The target is phosphoribosyl-AMP cyclohydrolase.

Target sequence: MSPGNLPPFSDSKAPLRVFDLLKRSHDGLVPTIVQDADTHQILMFAWMNDEALRATLTTGQAHFFSRSRNALWHKGATSGHTQTVVEVRLDCDADVLLVRVRQLGGACHMGYRSCFFRTVAADGRVEIADLPVFQPETVYRPTKNFPP

Starting minibinder sequence: GKYEGKEFKFLAKALGLKNLDELNKLLDKLKTPKEALKFLKNNKTFKKLSKPQQQIVMGMLQIIIEFTQAGKSPKKINKAVEKYYGPEVKKYVQ

Co-folded model of the target and the binder:
Amino acid sequence: MSPGNLPPFSDSKAPLRVFDLLKRSHDGLVPTIVQDADTHQILMFAWMNDEALRATLTTGQAHFFSRSRNALWHKGATSGHTQTVVEVRLDCDADVLLVRVRQLGGACHMGYRSCFFRTVAADGRVEIADLPVFQPETVYRPTKNFPP
Amino acid sequence: GKYEGKEFKFLAKALGLKNLDELNKLLDKLKTPKEALKFLKNNKTFKKLSKPQQQIVMGMLQIIIEFTQAGKSPKKINKAVEKYYGPEVKKYVQ
């Protein structure tokens, strides 16, 4: 298998091995860290259930479980801010996933490439540390100018 | 120069710079997003831009700084800026 890229699965047995190893929360969820494969910046934290991980592996596009919507979430399907999978890693206890991606646009609905755009100083002061890369109203409006 | 193309010409003009050489010197000094924000707050040309144009400038600077911090070559940074902002810049350079 070529390093640096994860092809879509066509072999149903490969996803079964990772699912045998995973240690899920009592809700069937696995914490997932998303990292920019080029810059190594941590982009976001989200949850995956088995459906989301399977969709991620088979499509090569990051999918998550949305607890607020109680549903599968294809990151960026509507906004175009998709995350193409380069590599998926499992932590030493098999209870956390690391998904390394090439991202279009931003991970954060507030307009930033990373959801971790604020710093916390030693004295507890919070400051915005990044520049926004898009305006949320131009992406999440119902009347966008490009077709779905 | 280090950076070139329509996107960087737009960025230089948007910041009130005369040419790409001035832009390249500025980008060598803007090491962090915080430094870039401070520069933009004091830049008269940037402050006169429309909100969409200001957003393009901020996004370009974020990409340039982030990829530079990750040790990416100017060639890769050119490609990233073109990919992320090429279509949007077209509205303002043609």
């Amino acid at each position: 298998m070529s390093p640096g890229n994860l092809p879509p699965f066509s072999d149903s047995k490969a996803p079964l091995r990772v699912f045998d190893l995973l240690k899920r929360s009592h809700d069937g969820l696995v914490p997932t860290i998303v990292q920019d494969a080029d810059t190594h910046q941590i982009l976001m934290f989200a949850w995956m259930n088995d459906e989301a991980l399977r969709a991620t592996l088979t499509t090569g596009q990051a999918h998550f479980f949305s607890r607020s919507r109680n549903a599968l979430w294809h990151k960026g399907a509507t906004s175009g801010h998709t995350q193409t999978v380069v590599e998926v890693r499992l932590d030493c206890d098999a209870d956390v996933l690391l998904v390394r991606v090439r991202q279009l646009g931003g991970a954060c609905h507030m307009g930033y490439r990373s959801c971790f755009f604020r710093t916390v100083a030693a004295d507890g002061r919070v400051e915005i540390a990044d520049l926004p890369v898009f305006q949320p109203e131009t992406v999440y409006r119902p009347t966008k100018n490009f077709p779905p | 120069g280090k950076y070139e193309g329509k996107e960087f010409k737009f960025l230089a003009k948007a910041l009130g710079l005369k040419n790409l050489d001035e832009l390249n010197k500025l980008l060598d000094k803007l090491k962090t997003p915080k430094e870039a924000l401070k520069f933009l707050k004091n830049n008269k040309t940037f402050k006169k831009l429309s909100k969409p144009q200001q957003q393009i400038v901020m996004g370009m600077l974020q990409i340039i700084i982030e990829f530079t911090q990750a040790g990416k070559s100017p060639k890769k940074i050119n490609k990233a800026v073109e990919k992320y902002y090429g279509p949007e810049v077209k509205k303002y350079v043609q």

All structures and outcomes below come from computational prediction, and none was measured experimentally.

The first candidate, E66→P/F67→Y/K72→E/K83→Y, is predicted to be severely damaging and cannot be placed reliably on the target. In the starting binder, E66 forms a salt bridge with target R113, F67 rests against target D38 and T39, K72 contacts D38, and K83 lies against target L104. Proline may disrupt helix 5 and glutamate may repel D38, although the four effects cannot be separated.

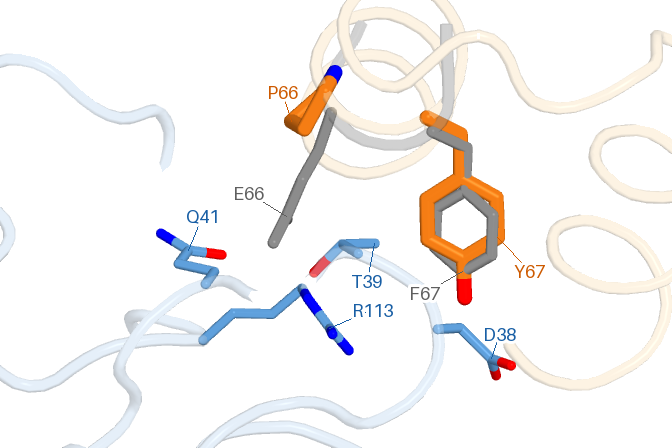
E66→P/F67→Y overlaid on the earlier pose near target D38, T39 and R113, with old side chains gray, new ones orange and target residues blue. Each close-up shows one of several predicted models, with close polar atoms joined by dashes; the text goes by what most predictions agree on, which may be fewer bonds.

With Y84→K, predicted affinity is much lower. The binder's tyrosine, in helix 6, lies against target L104 and hydrogen-bonds to the backbone of target Q103. The lysine variant has no dependable binding mode, perhaps because a flexible, positive side chain suits this loop poorly.

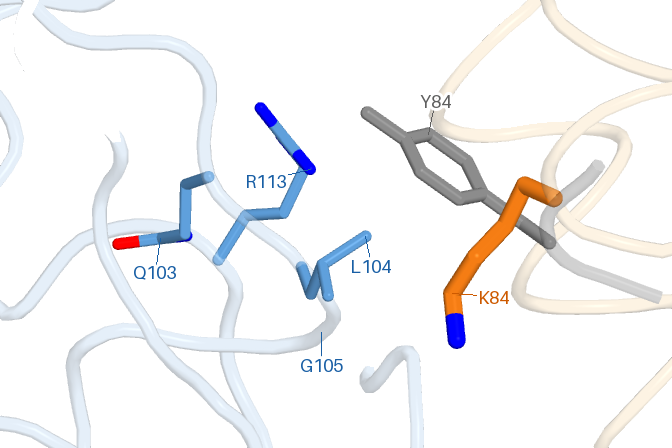
Y84→K beside target Q103, L104, G105 and R113.

K91→Y underperforms in silico, and its placement is uncertain. Binder K91, later in helix 6, has no lasting contact with the target, so the contacts do not explain the decline.

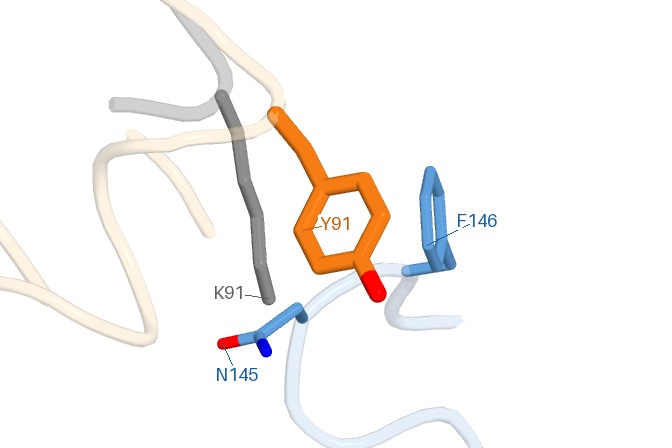
K91→Y with target N145 and F146.

A36→E/Q55→M/F67→Q/Y84→M is predicted to destabilize the complex greatly, leaving no trustworthy arrangement. Binder A36 only grazes target L131, but Q55, in helix 5, lies along target P132, F134 and Q135 and hydrogen-bonds to the P132 backbone. Losing that bond along with the rings at binder positions 67 and 84 may weaken several patches at once.

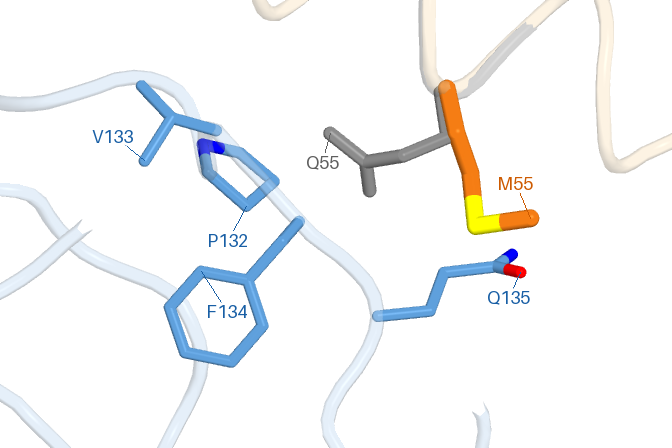
Q55→M superimposed on the earlier pose, beside target P132 to Q135.

The substitution K51→Y is predicted to be highly damaging. The binder's lysine, in helix 5, merely brushes target Q135, yet the variant cannot be docked with confidence. So marginal a contact does not account for an effect this large.

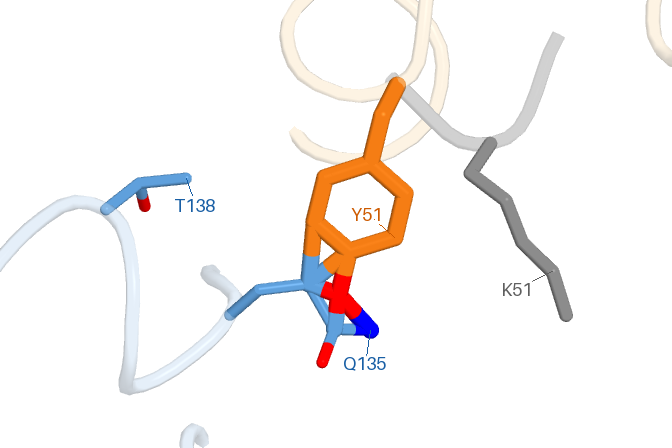
K51→Y near target Q135 and T138.

K51→S/Q55→K/F67→Y also underperforms by a wide margin in silico, with no reliable model of the complex. It alters the binder residues facing target P132 to Q135 and the ring against target D38 and T39, so no single cause can be assigned.

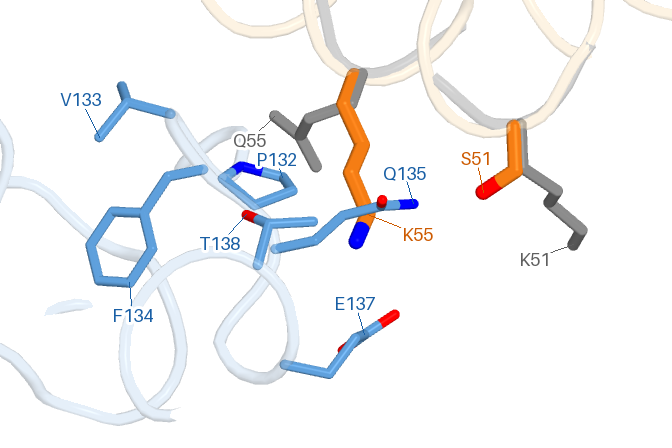
Q55→K/K51→S overlaid on the earlier pose, along target P132 to Q135, E137 and T138.

For P33→W/Q55→L/Y84→L/Y85→F, predicted affinity is far lower and the binding mode is unresolved. Tryptophan adds bulk where binder P33 meets target D130. The other substitutions remove the groups that hydrogen-bond to the target backbone at P132, Q103 and V133, respectively, and greater hydrophobicity apparently does not compensate.

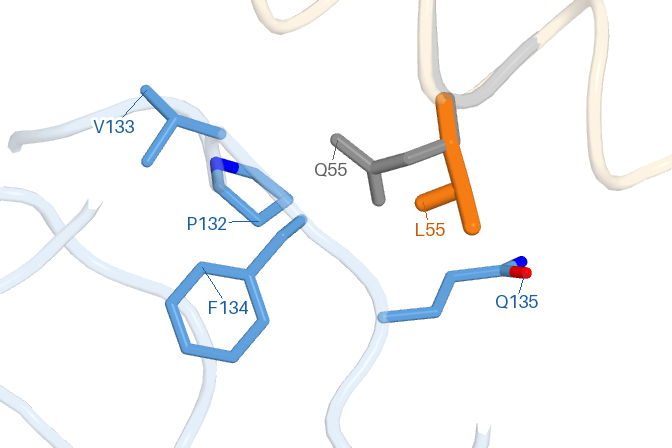
Q55→L laid over the earlier pose, next to target P132 to Q135.

Y84→F is predicted to be strongly advantageous and is carried into the working design. Removing the hydroxyl sacrifices the bond to target Q103, but the ring now contacts target H81 and G105 as well as L104. Elsewhere, binder Q55 gains a hydrogen bond to target Q135, while binder I63 loses contact with target R113. The ring plausibly settles better against the loop once it has no hydroxyl to accommodate.

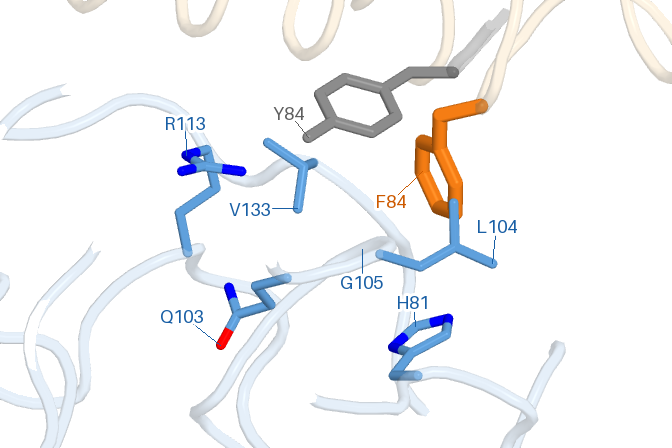
Y84→F among target H81, Q103, L104 and G105.

L37→I/Q55→R/E66→D/F67→R is predicted to destabilize the complex substantially. Binder I37 still meets target L131, but R55 loses the glutamine's hydrogen bonds and its contact with target F134. The shorter D66 no longer bridges to target R113, and R67 pairs with target D38 at the price of approaching the positive R113. Binder K83 and F84 both leave target L104, suggesting that the new salt bridge comes with a poorer overall fit.

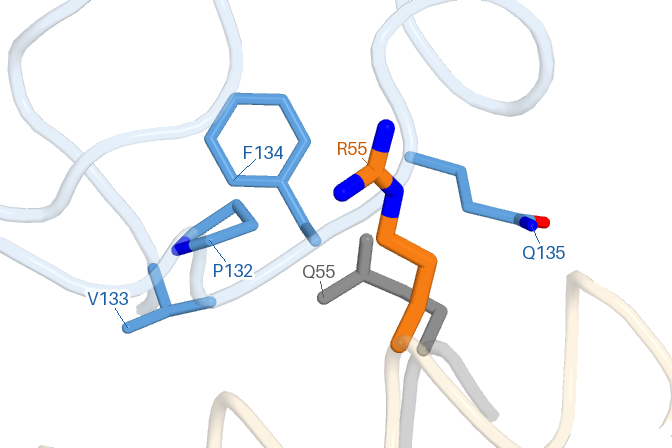
Q55→R alongside target P132 to Q135.

Q55→E/F67→Y/K76→I/K83→R falls far below the working design in predicted affinity and yields no credible placement. Isoleucine removes the salt bridge between binder K76 and target D38, while ionized glutamate cannot donate the hydrogen bond that Q55 offers the target P132 backbone. Either loss could contribute, as could the other two substitutions.

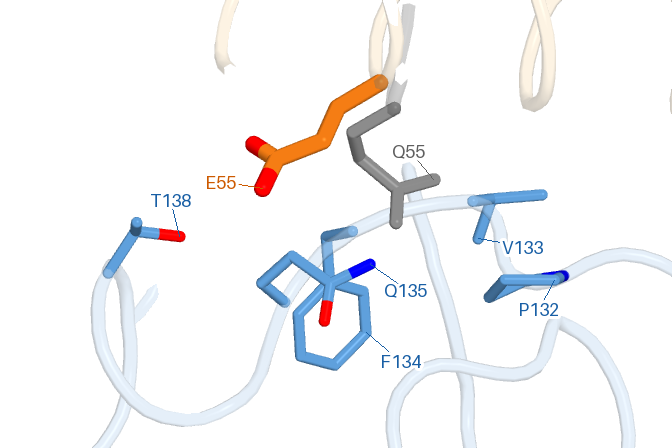
Q55→E near target P132 to Q135 and T138.

On its own, F67→L is predicted to be very damaging. The binder's phenylalanine rests on target T39, and with leucine the complex is no longer modelled reliably. Since both residues are hydrophobic, the size or flat shape of the ring probably matters.

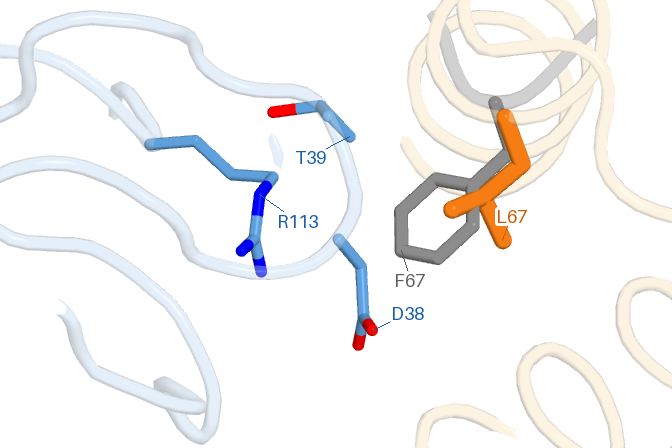
F67→L facing target D38, T39 and R113.

Q55→F/A80→I/K83→E outperforms the working design in silico and replaces it. Binder F55 gives up the glutamine's hydrogen bonds but still covers target P132, F134 and Q135, where proline and phenylalanine are natural partners for an aromatic ring. Binder I80 makes no persistent target contact, E83 stays against target L104, and F67 gains contact with target R113. Nonpolar contact at position 55 is an attractive explanation, but it is not tested in isolation.

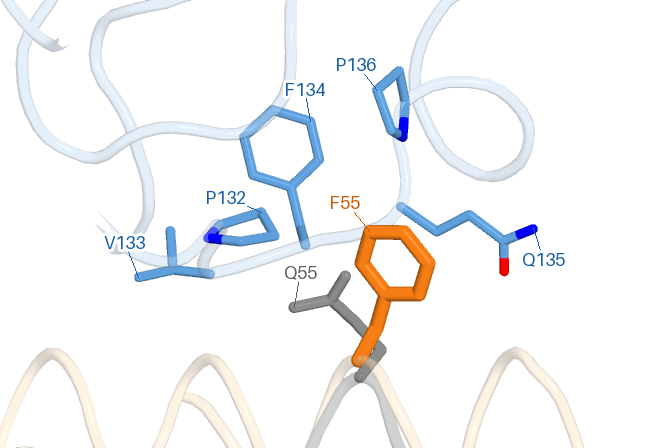
Q55→F against target P132 to P136.

Predicted affinity is much lower with F55→K/F67→W/E83→Q/F84→Y. Binder K55 retains only target Q135, Q83 scarcely reaches target L104, and W67 keeps the partners of the smaller ring. Binder Y84 hydrogen-bonds to target R113 and the backbone of Q103 and G105, but no longer lies against H81 or L104. The added polar bonds seem insufficient to offset the lost nonpolar contact.

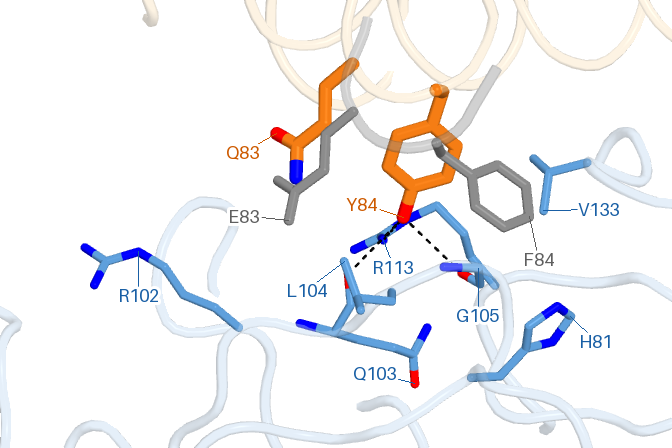
F84→Y/E83→Q near target H81, Q103, L104, G105 and R113.

L37→I/E66→T/K76→Y/F84→N is predicted to stabilize the complex and becomes the working design. Binder I37 remains against target L131. T66 forfeits the salt bridge to target R113 but removes a negative charge near target D36. Y76 replaces a lysine that attracted target D38 while sitting near the positive R102, and it hydrogen-bonds to both. N84 exchanges the ring's contacts for a hydrogen bond to the target G105 backbone, and binder K72 gains a salt bridge with D38. Relief of charge repulsion may help, though the gain belongs to the whole set.

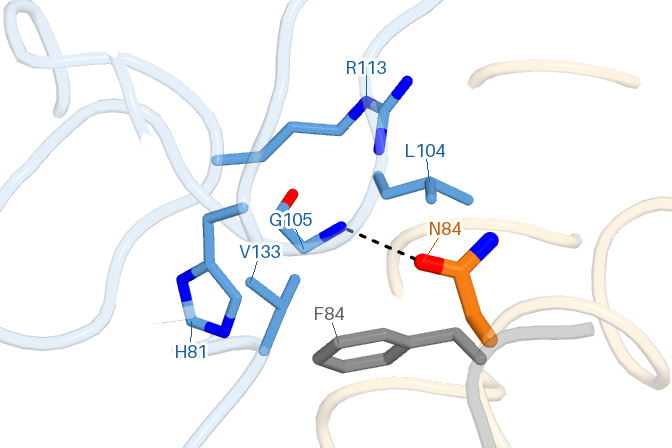
F84→N beside target H81, L104 and G105.

K51→E is predicted to be tolerated, with essentially no change, and is not retained. The glutamate hydrogen-bonds to target Q135, while binder Y76 loses its bond to target R102. The two changes may cancel, or a bond at this peripheral position may be worth little.

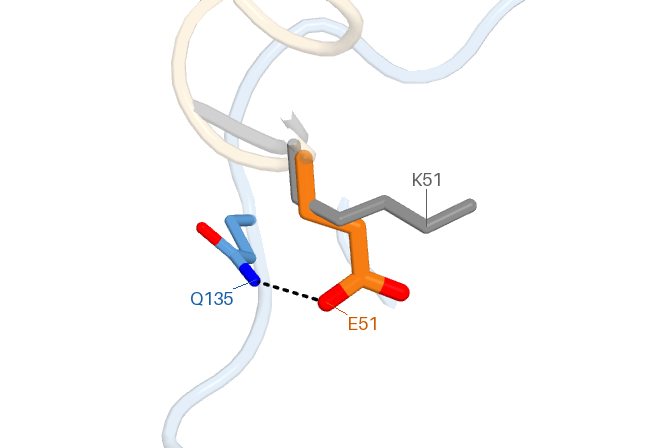
K51→E next to target Q135.

Y76→S underperforms in silico, so the tyrosine stays. The binder's Y76 lies against target D38 and hydrogen-bonds to both D38 and R102, whereas serine makes no sustained contact. Serine also has a hydroxyl, so the tyrosine's value probably lies in its reach and ring surface.

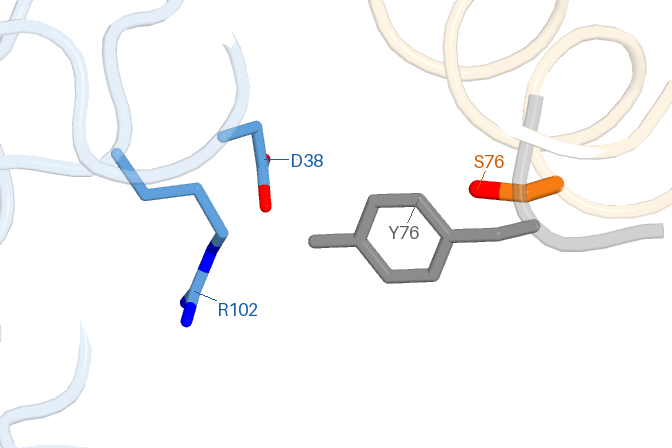
Y76→S opposite target D38 and R102.

The best design overall therefore carries L37→I/Q55→F/E66→T/K76→Y/A80→I/K83→E/Y84→N. It far outperforms the starting binder in silico, and its interface is modelled with confidence.

Final sequence: GKYEGKEFKFLAKALGLKNLDELNKLLDKLKTPKEAIKFLKNNKTFKKLSKPQQFIVMGMLQIIITFTQAGKSPKYINKIVEENYGPEVKKYVQ

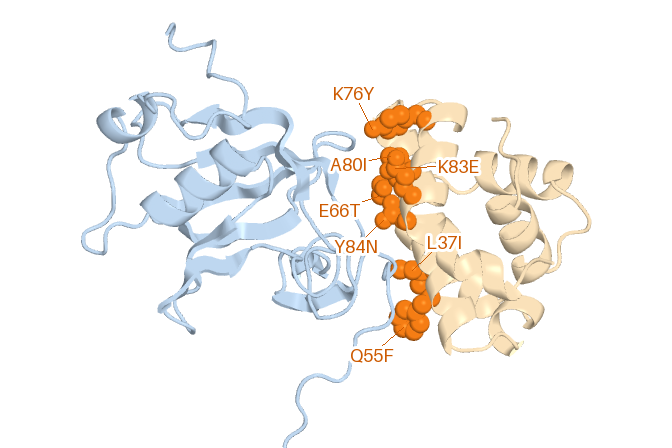
The whole final complex, with the target pale blue, the binder pale orange and side chains that differ from the start as orange spheres.

Along target L131 to P136, the predictions favor a binder that combines nonpolar contact, from I37, F55 and M58, with hydrogen bonds to the target backbone, from G59, Q62 and Y85. Nearby, binder K34 pairs with target E127. Around target D38, T39, R102 and R113, they favor phenylalanine at binder position 67, lysine at 72 and a long, uncharged hydrogen-bonding residue such as tyrosine at 76. At position 84, facing target L104 and G105, phenylalanine is preferred to tyrosine, and a small amide is accommodated alongside other substitutions.

The predictions argue against leucine at binder position 67, serine at 76, lysine at 84 and tyrosine at 51 or 91. Charged residues at 55 also appear unfavorable, although they occur only in combinations. An added hydrogen bond or salt bridge is not enough by itself, particularly when nonpolar contact is lost or a like charge lies nearby.